User: The target is DNA polymerase subunit beta from the Terrabacteria group.

Target sequence: MQDIQPVKTQIPIDYKKIIEFCQRWQIAELALFGSVLRDDFQLDSSDIDVLVVFADEVKNTIEDLLDMEDELKTIFGRDVDLVERRIIEQSRNYLRRQAILNSAKAIYATP

Starting antibody Fv: VH: QITLKESGPTLVKPTQTLTLTCTVSGFSLTDAWVHWIRQPPGKALEWLGVISMFGKKRYNAAFMSRLTITKDNSKNQVVLTMNNMDPVDTATYYCARVTKEVTGMDYWGQGTLVTVSS VL: DIQMTQSPSSLSASVGDRVTITCKASQDILDYLAWYQQKPGKAPKLLIYDASKRYTGVPDRFSGSGYGTDFTFTISSLQPEDIATYFCQQAYDSPLTFGQGTKLEIK

Backbone model:
């Protein structure tokens, strides 16, 4: 059973498509961050920032992430920047790391 | 027989735009990712970027402002364009493929040396 | 950017010797690591992917191991045709990055 957490965002979210996408790619958590959660989001130009955690032992390459971004573009109707949480947690850029991890809001999580 | 081959000019003047074409055979560009990589003389390989099966691009941030990768599936061609060339951009340029079955670059072109000088 | 540091930068060995080359990543890259062989004037060839998986047609004297930050490439019994430069590449995060290479020569 997926754990969907409603989040106030600047765009409508198709949760059925998000659930199907996360199940196919074995994503344990999918969160939004950045301007899509804020009033400074530009409906005609802003990308969607997405943070993901994959299920244990799931291996994905940069090529897989590009394919995921292509699919998410279809789902959200605009370009998506997909970032893996593990990479952000290893980042030496403290301000970016803190901003992303403190502001991200999960819209899909597995139990 | 799977092949990739880089073609284009071998000498470019500073500030000019480089255009290289990677022509592929033995597979479809709809079934693979194609990467561009370069190697300056005596230095490590540098990844430039990738184009996905569906045309999505990812670029090395160090080159992002002057780099474009495009493709034409029907012509079996992937094109690298790099603006504002400088002598430090002198390198052998390669294209290479990745498929879903193998996570490494399993076929590379033989490379083309591009020299940037006055 | 993830830095890949290879050791040694060059190596001489005799036919039949066991050869070991190491690659160290500046951060955890799991097993997202490939090894390539490049002979002078030739295209690089994939030998090992996913740190330890041998690419199709690669002789079984070539092997790889490691996880996290420390990786090892081994030729169990060096052959004359193995004269080449060998390099590692991480596939964990953009930009993809390569080790500087190890030039292998026969004594």

Reply: All structures and binding effects here come from computation rather than measurement.

User: Numbering each chain sequentially, what does light Y32E do in the first round?

Reply: It is computed to be unfavorable. Light Tyr32, in CDR-L1, lies against the target loop of Lys59, Asn60 and Thr61 and hydrogen-bonds to the Asn60 backbone. The glutamate variant cannot be placed reliably, so the cost of losing the ring is only an inference. The start remains the working design.

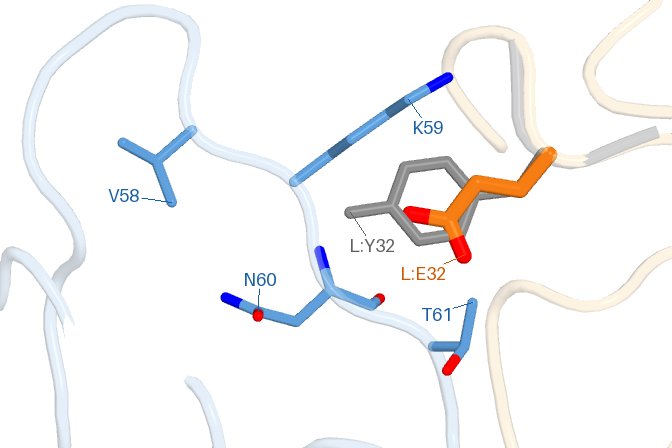
Light Y32E beside target Lys59, Asn60 and Thr61, with the old side chain gray, the new one orange and target residues blue. The close-ups each come from a single predicted structure, whose polar contacts are dashed; the text follows the consensus of the predictions, so the two can differ.

User: What about heavy K56Y?

Reply: This variant is a poorer predicted binder and is set aside. Heavy Lys56, in CDR-H2, rests against target Glu69 and Asp70 and forms a salt bridge with Glu69. No dependable pose emerges for tyrosine, but a positive charge plausibly suits this acidic helix better than a neutral ring.

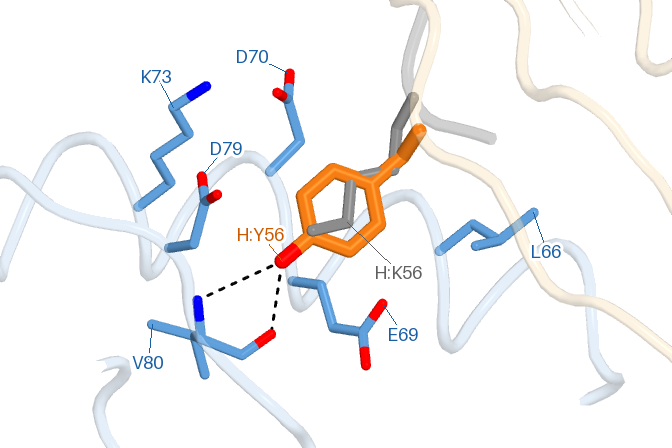
Heavy K56Y with target Leu66, Glu69, Asp70 and Val80.

User: And heavy S52G, in the same loop?

Reply: It is expected to enhance affinity and joins the working design. Heavy Ser52 hydrogen-bonds to target Asp70, whereas glycine only grazes target Leu66 and Asp67. However, heavy Lys56 now bonds to target Asp70 through its own backbone and also hydrogen-bonds to the backbone of target Val80. Removing the side chain may let the loop settle more closely.

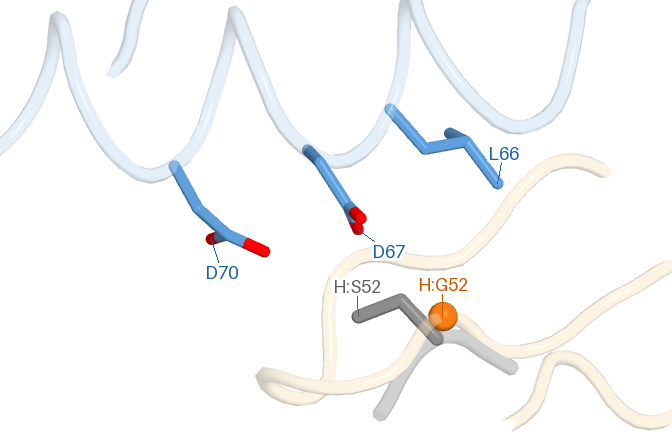
Heavy S52G with target Leu66, Asp67 and Asp70.

User: How do heavy W33H and light S94T fare together?

Reply: The pair is computed to be favorable, and both carry forward. In CDR-H1, heavy His33 keeps tryptophan's hydrogen bonds to target Asp67 and the Glu63 backbone, and still packs against Glu63, though no longer against Asp67. In CDR-L3, light Thr94 sits against target Ile62, which serine scarcely reaches; the added methyl suits a hydrophobic neighbor.

Elsewhere, heavy Lys100 gains a salt bridge with target Asp67, and the light Asp28 backbone bonds to target Gln90. Packing is lost between heavy His35 and target Glu63, and between light Leu96 and target Ile62. Neither mutation can be credited alone.

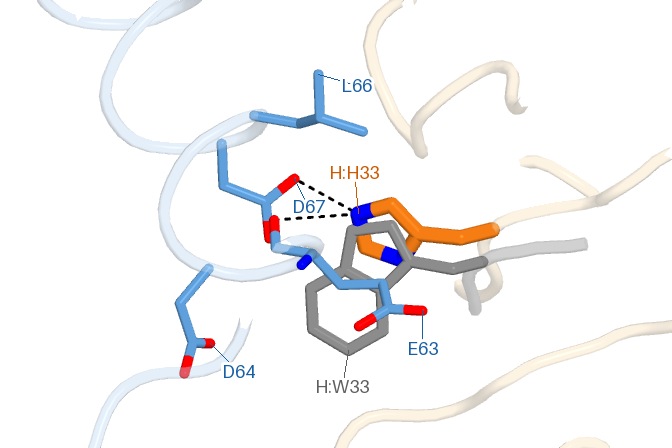
Heavy W33H with target Glu63, Asp64, Leu66 and Asp67.

User: What happens with light D31Y and light D93I?

Reply: They are expected to reduce affinity, so neither is kept. Light Tyr31 replaces aspartate's salt bridge to target Lys59 with simple packing, while light Ile93 leans on target Ile87 as aspartate does. The light Asp28 backbone also loses its bond to target Gln90. The missing charge pair may matter, but the two effects cannot be separated.

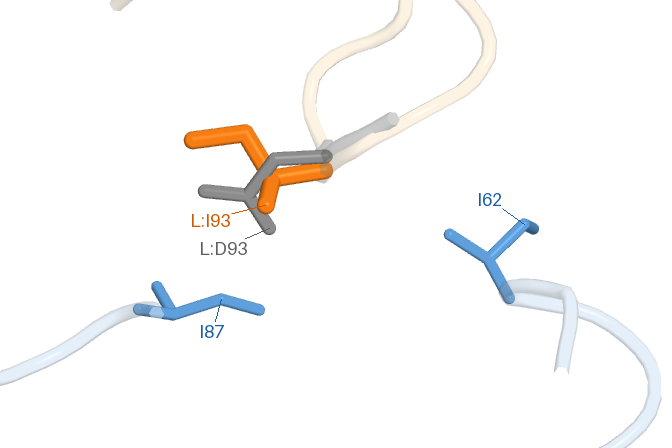
Light D93I with target Ile62 and Ile87.

User: What does heavy V50M do?

Reply: It gives a far poorer predicted binder, and valine stays. Heavy Val50, in CDR-H2, nestles against target Leu66. Methionine is also hydrophobic, yet yields no trustworthy pose, suggesting there is little room for a longer side chain.

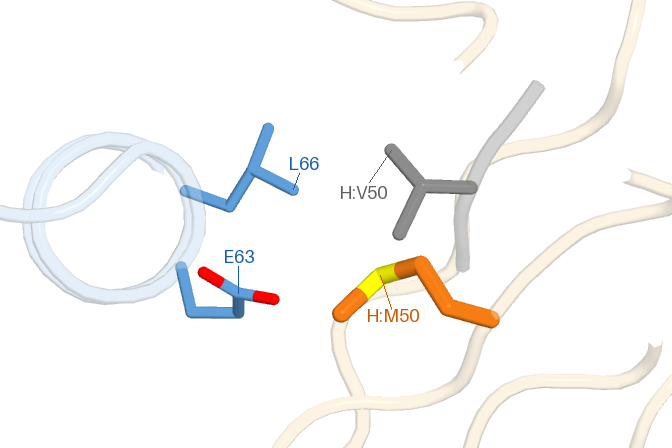
Heavy V50M with target Glu63 and Leu66.

User: How about heavy F54P with light D31I?

Reply: This combination is computed to be strongly unfavorable and is dropped. Heavy Phe54 lies against target Asp70, while proline makes no lasting contact. Light Ile31 gives up the salt bridge to target Lys59 and meets target Ile87 instead, with the antibody in a different pose. Proline could distort CDR-H2, and the lost charge could contribute too.

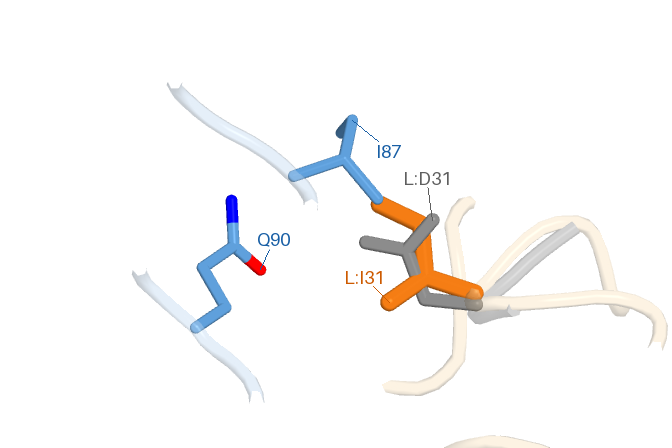
Light D31I with target Ile87 and Gln90, the old binder superimposed on the new pose.

User: What is the result of light Y32Q?

Reply: Glutamine is expected to reduce affinity, so tyrosine remains. It preserves the hydrogen bond to the target Asn60 backbone but loses the ring's packing against target Lys59 and Asn60. Light Asp31 gains packing against that lysine, while light Asp50 loses its salt bridge to it. Target Gln90 also loses the light Asp28 backbone bond and light Tyr92 packing. The hydrogen bond alone seems insufficient at this position.

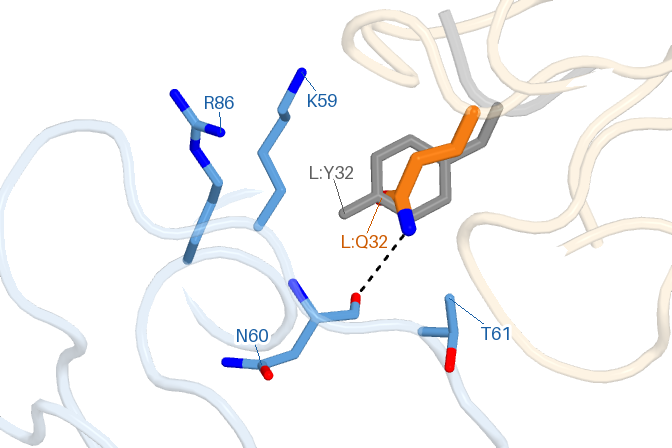
Light Y32Q with target Lys59, Asn60, Thr61 and Arg86.

User: And heavy R58F plus light Y92S?

Reply: The result is a much poorer predicted binder, leaving the working design unchanged. Heavy Arg58 touches target Leu66 and pairs with target Glu69. Light Tyr92 spreads across target Arg86, Ile87 and Gln90, hydrogen-bonding to the arginine and glutamine. The variant's placement is uncertain; removing the charge, the broad ring or both could be responsible.

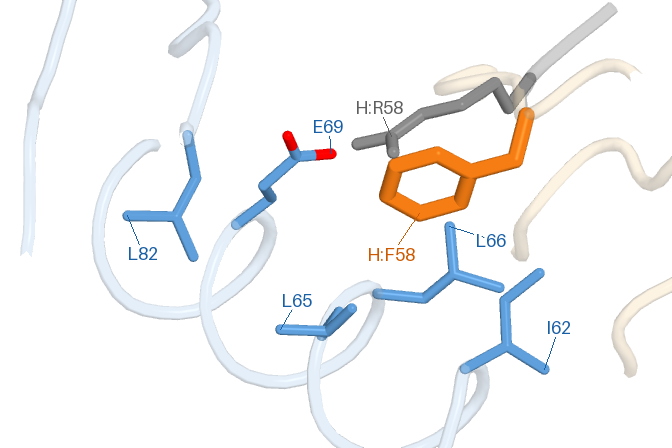
Heavy R58F with target Leu65, Leu66, Glu69 and Leu82.

User: What does light Y32E do on the current working design?

Reply: Here it is computed to be strongly unfavorable and is again discarded. Glutamate touches target Lys59 and forms a salt bridge with target Arg86, but lacks tyrosine's packing and backbone hydrogen bond at target Asn60. The new charge pair apparently cannot replace the ring's fit along this loop.

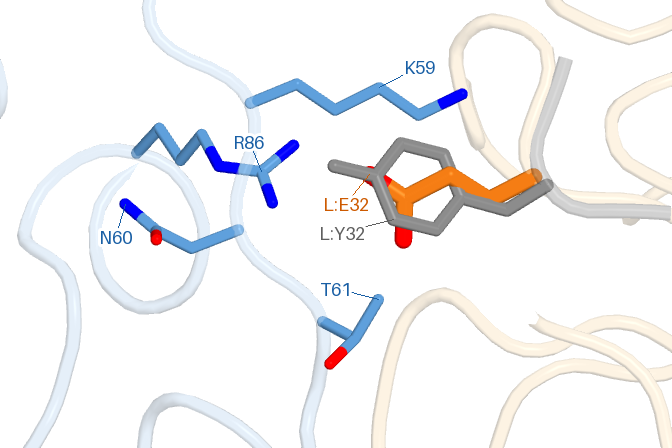
Light Y32E with target Lys59, Asn60, Thr61 and Arg86.

User: What about heavy M53W with light D28E?

Reply: Together they are expected to reduce affinity sharply, and neither is retained. Heavy Trp53 packs against and hydrogen-bonds to target Asp67, which methionine only brushes. Light Glu28 trades the backbone bond to target Gln90 for packing.

Heavy His33 loses its bond to the target Glu63 backbone and gains contact with target Leu66, which heavy Val50 no longer packs against. Light Leu96 regains target Ile62. These mixed changes do not clearly explain so large a drop.

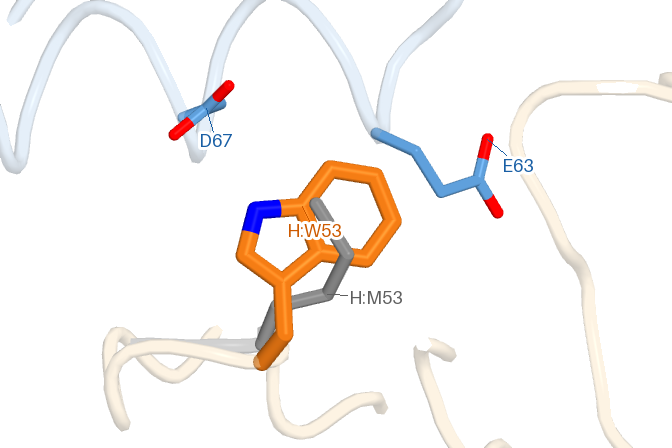
Heavy M53W with target Glu63 and Asp67.

User: How does heavy H33Y fare?

Reply: It makes a better predicted binder, which becomes the working design. Tyrosine gives up histidine's bond to the target Glu63 backbone but keeps the packing there, and it both lies against and hydrogen-bonds to target Asp67. Heavy Arg58 adds contact with target Leu65 and a bond to the target Leu82 backbone, and light Leu96 meets target Ile62 again. The benefit may therefore extend beyond the ring itself.

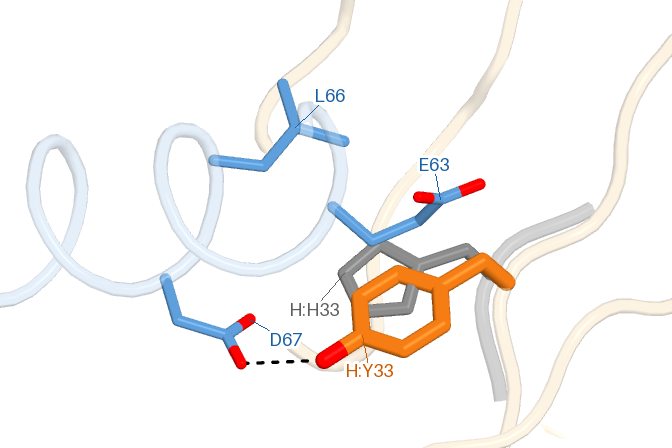
Heavy H33Y with target Glu63, Leu66 and Asp67.

User: What comes of heavy V50F and heavy F54K?

Reply: The pair is computed to be highly unfavorable and is not adopted. In the working design, heavy Val50 contacts target Leu66 and heavy Phe54 contacts target Asp70; the variant has no reliable pose. Crowding at heavy position 50 would fit the methionine result, though this round does not isolate it.

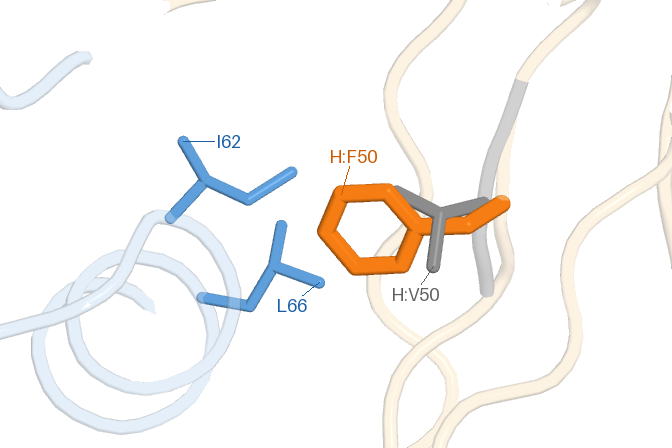
Heavy V50F with target Ile62 and Leu66, the variant superimposed on the earlier design's pose.

User: And heavy Y33F?

Reply: This mutation is expected to reduce affinity, so tyrosine stays. Phenylalanine still rests against target Glu63 and Asp67 and adds target Leu66, but without the hydroxyl it loses the hydrogen bond to Asp67. That bond appears to be worth more than the extra packing.

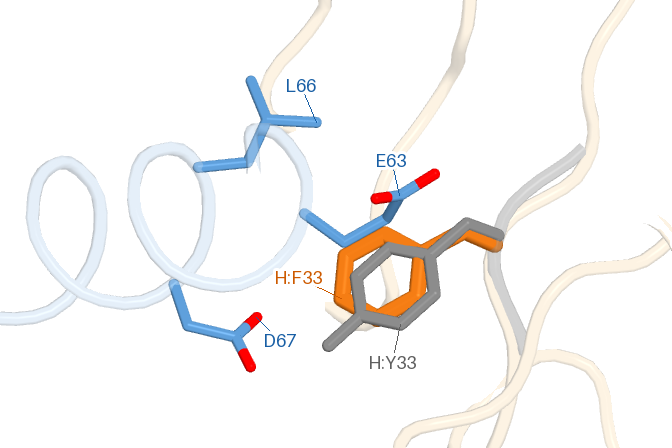
Heavy Y33F with target Glu63, Leu66 and Asp67.

User: What about heavy F54K with heavy M105I?

Reply: Predicted binding is about the same, and the working design stands. Heavy Lys54 lies against target Asp70 as phenylalanine does, without forming a salt bridge. At heavy position 105, in CDR-H3, neither residue touches the target consistently. Unless the mutations offset each other, lysine is tolerated, which points to heavy V50F as the likelier problem in the earlier pair.

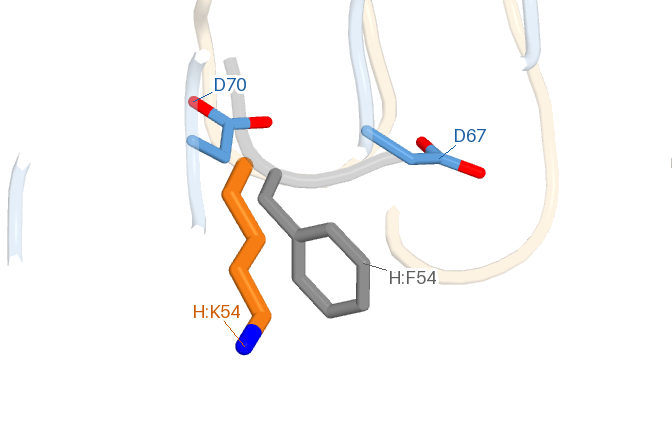
Heavy F54K with target Asp67 and Asp70.

User: What does light L30E do?

Reply: It leaves expected affinity essentially unchanged and is not carried forward. Light Leu30 only skims target Arg86, while glutamate forms a salt bridge with it. However, target Gln90 loses the light Asp28 backbone bond and light Tyr92 packing, perhaps cancelling the gain.

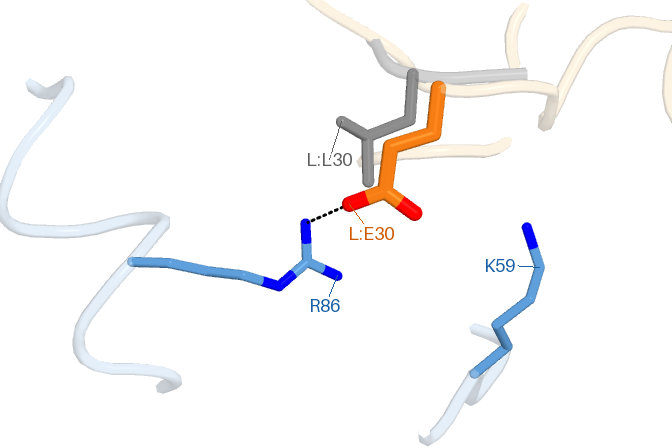
Light L30E with target Lys59 and Arg86.

User: Which design is best overall?

Reply: The one carrying heavy S52G, heavy W33Y (by way of histidine) and light S94T. It is a far better predicted binder than the start, with a confidently modelled interface.

Final sequence: VH: QITLKESGPTLVKPTQTLTLTCTVSGFSLTDAYVHWIRQPPGKALEWLGVIGMFGKKRYNAAFMSRLTITKDNSKNQVVLTMNNMDPVDTATYYCARVTKEVTGMDYWGQGTLVTVSS VL: DIQMTQSPSSLSASVGDRVTITCKASQDILDYLAWYQQKPGKAPKLLIYDASKRYTGVPDRFSGSGYGTDFTFTISSLQPEDIATYFCQQAYDTPLTFGQGTKLEIK

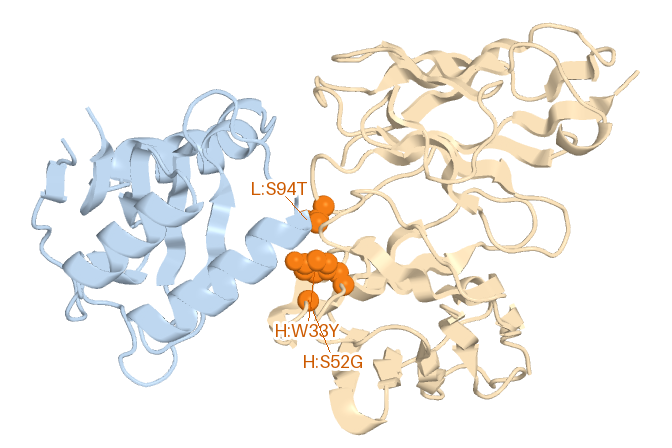
The final complex, with the target pale blue, the binder pale orange and side chains that differ from the start as orange spheres.

User: What does this target want from a binder?

Reply: Along the target's acidic helix, the predictions favor positive charges and hydrogen-bond donors. Heavy Lys56 and Arg58 pair with target Glu69, heavy Lys100 with target Asp64 and Asp67, and heavy His35 bonds to target Glu63. Heavy position 33 prefers tyrosine to histidine or phenylalanine, offering target Asp67 both packing and a hydrogen bond. Nearby, small residues are favored: glycine at heavy 52, and valine at heavy 50 against target Leu66.

On the light chain, they favor Tyr32 along the target's Lys59 and Asn60, with light Asp31 and Asp50 pairing with that lysine. Light Tyr92 covers target Arg86, Ile87 and Gln90, while light Thr94 and Leu96 offer nonpolar surface to target Ile62, though the separate contributions of these three are untested.

The predictions argue against enlarging heavy Val50, swapping heavy Lys56 for tyrosine, or replacing light Tyr32 with a flexible polar side chain. They also suggest that a new salt bridge offers little when existing contacts are lost along the way.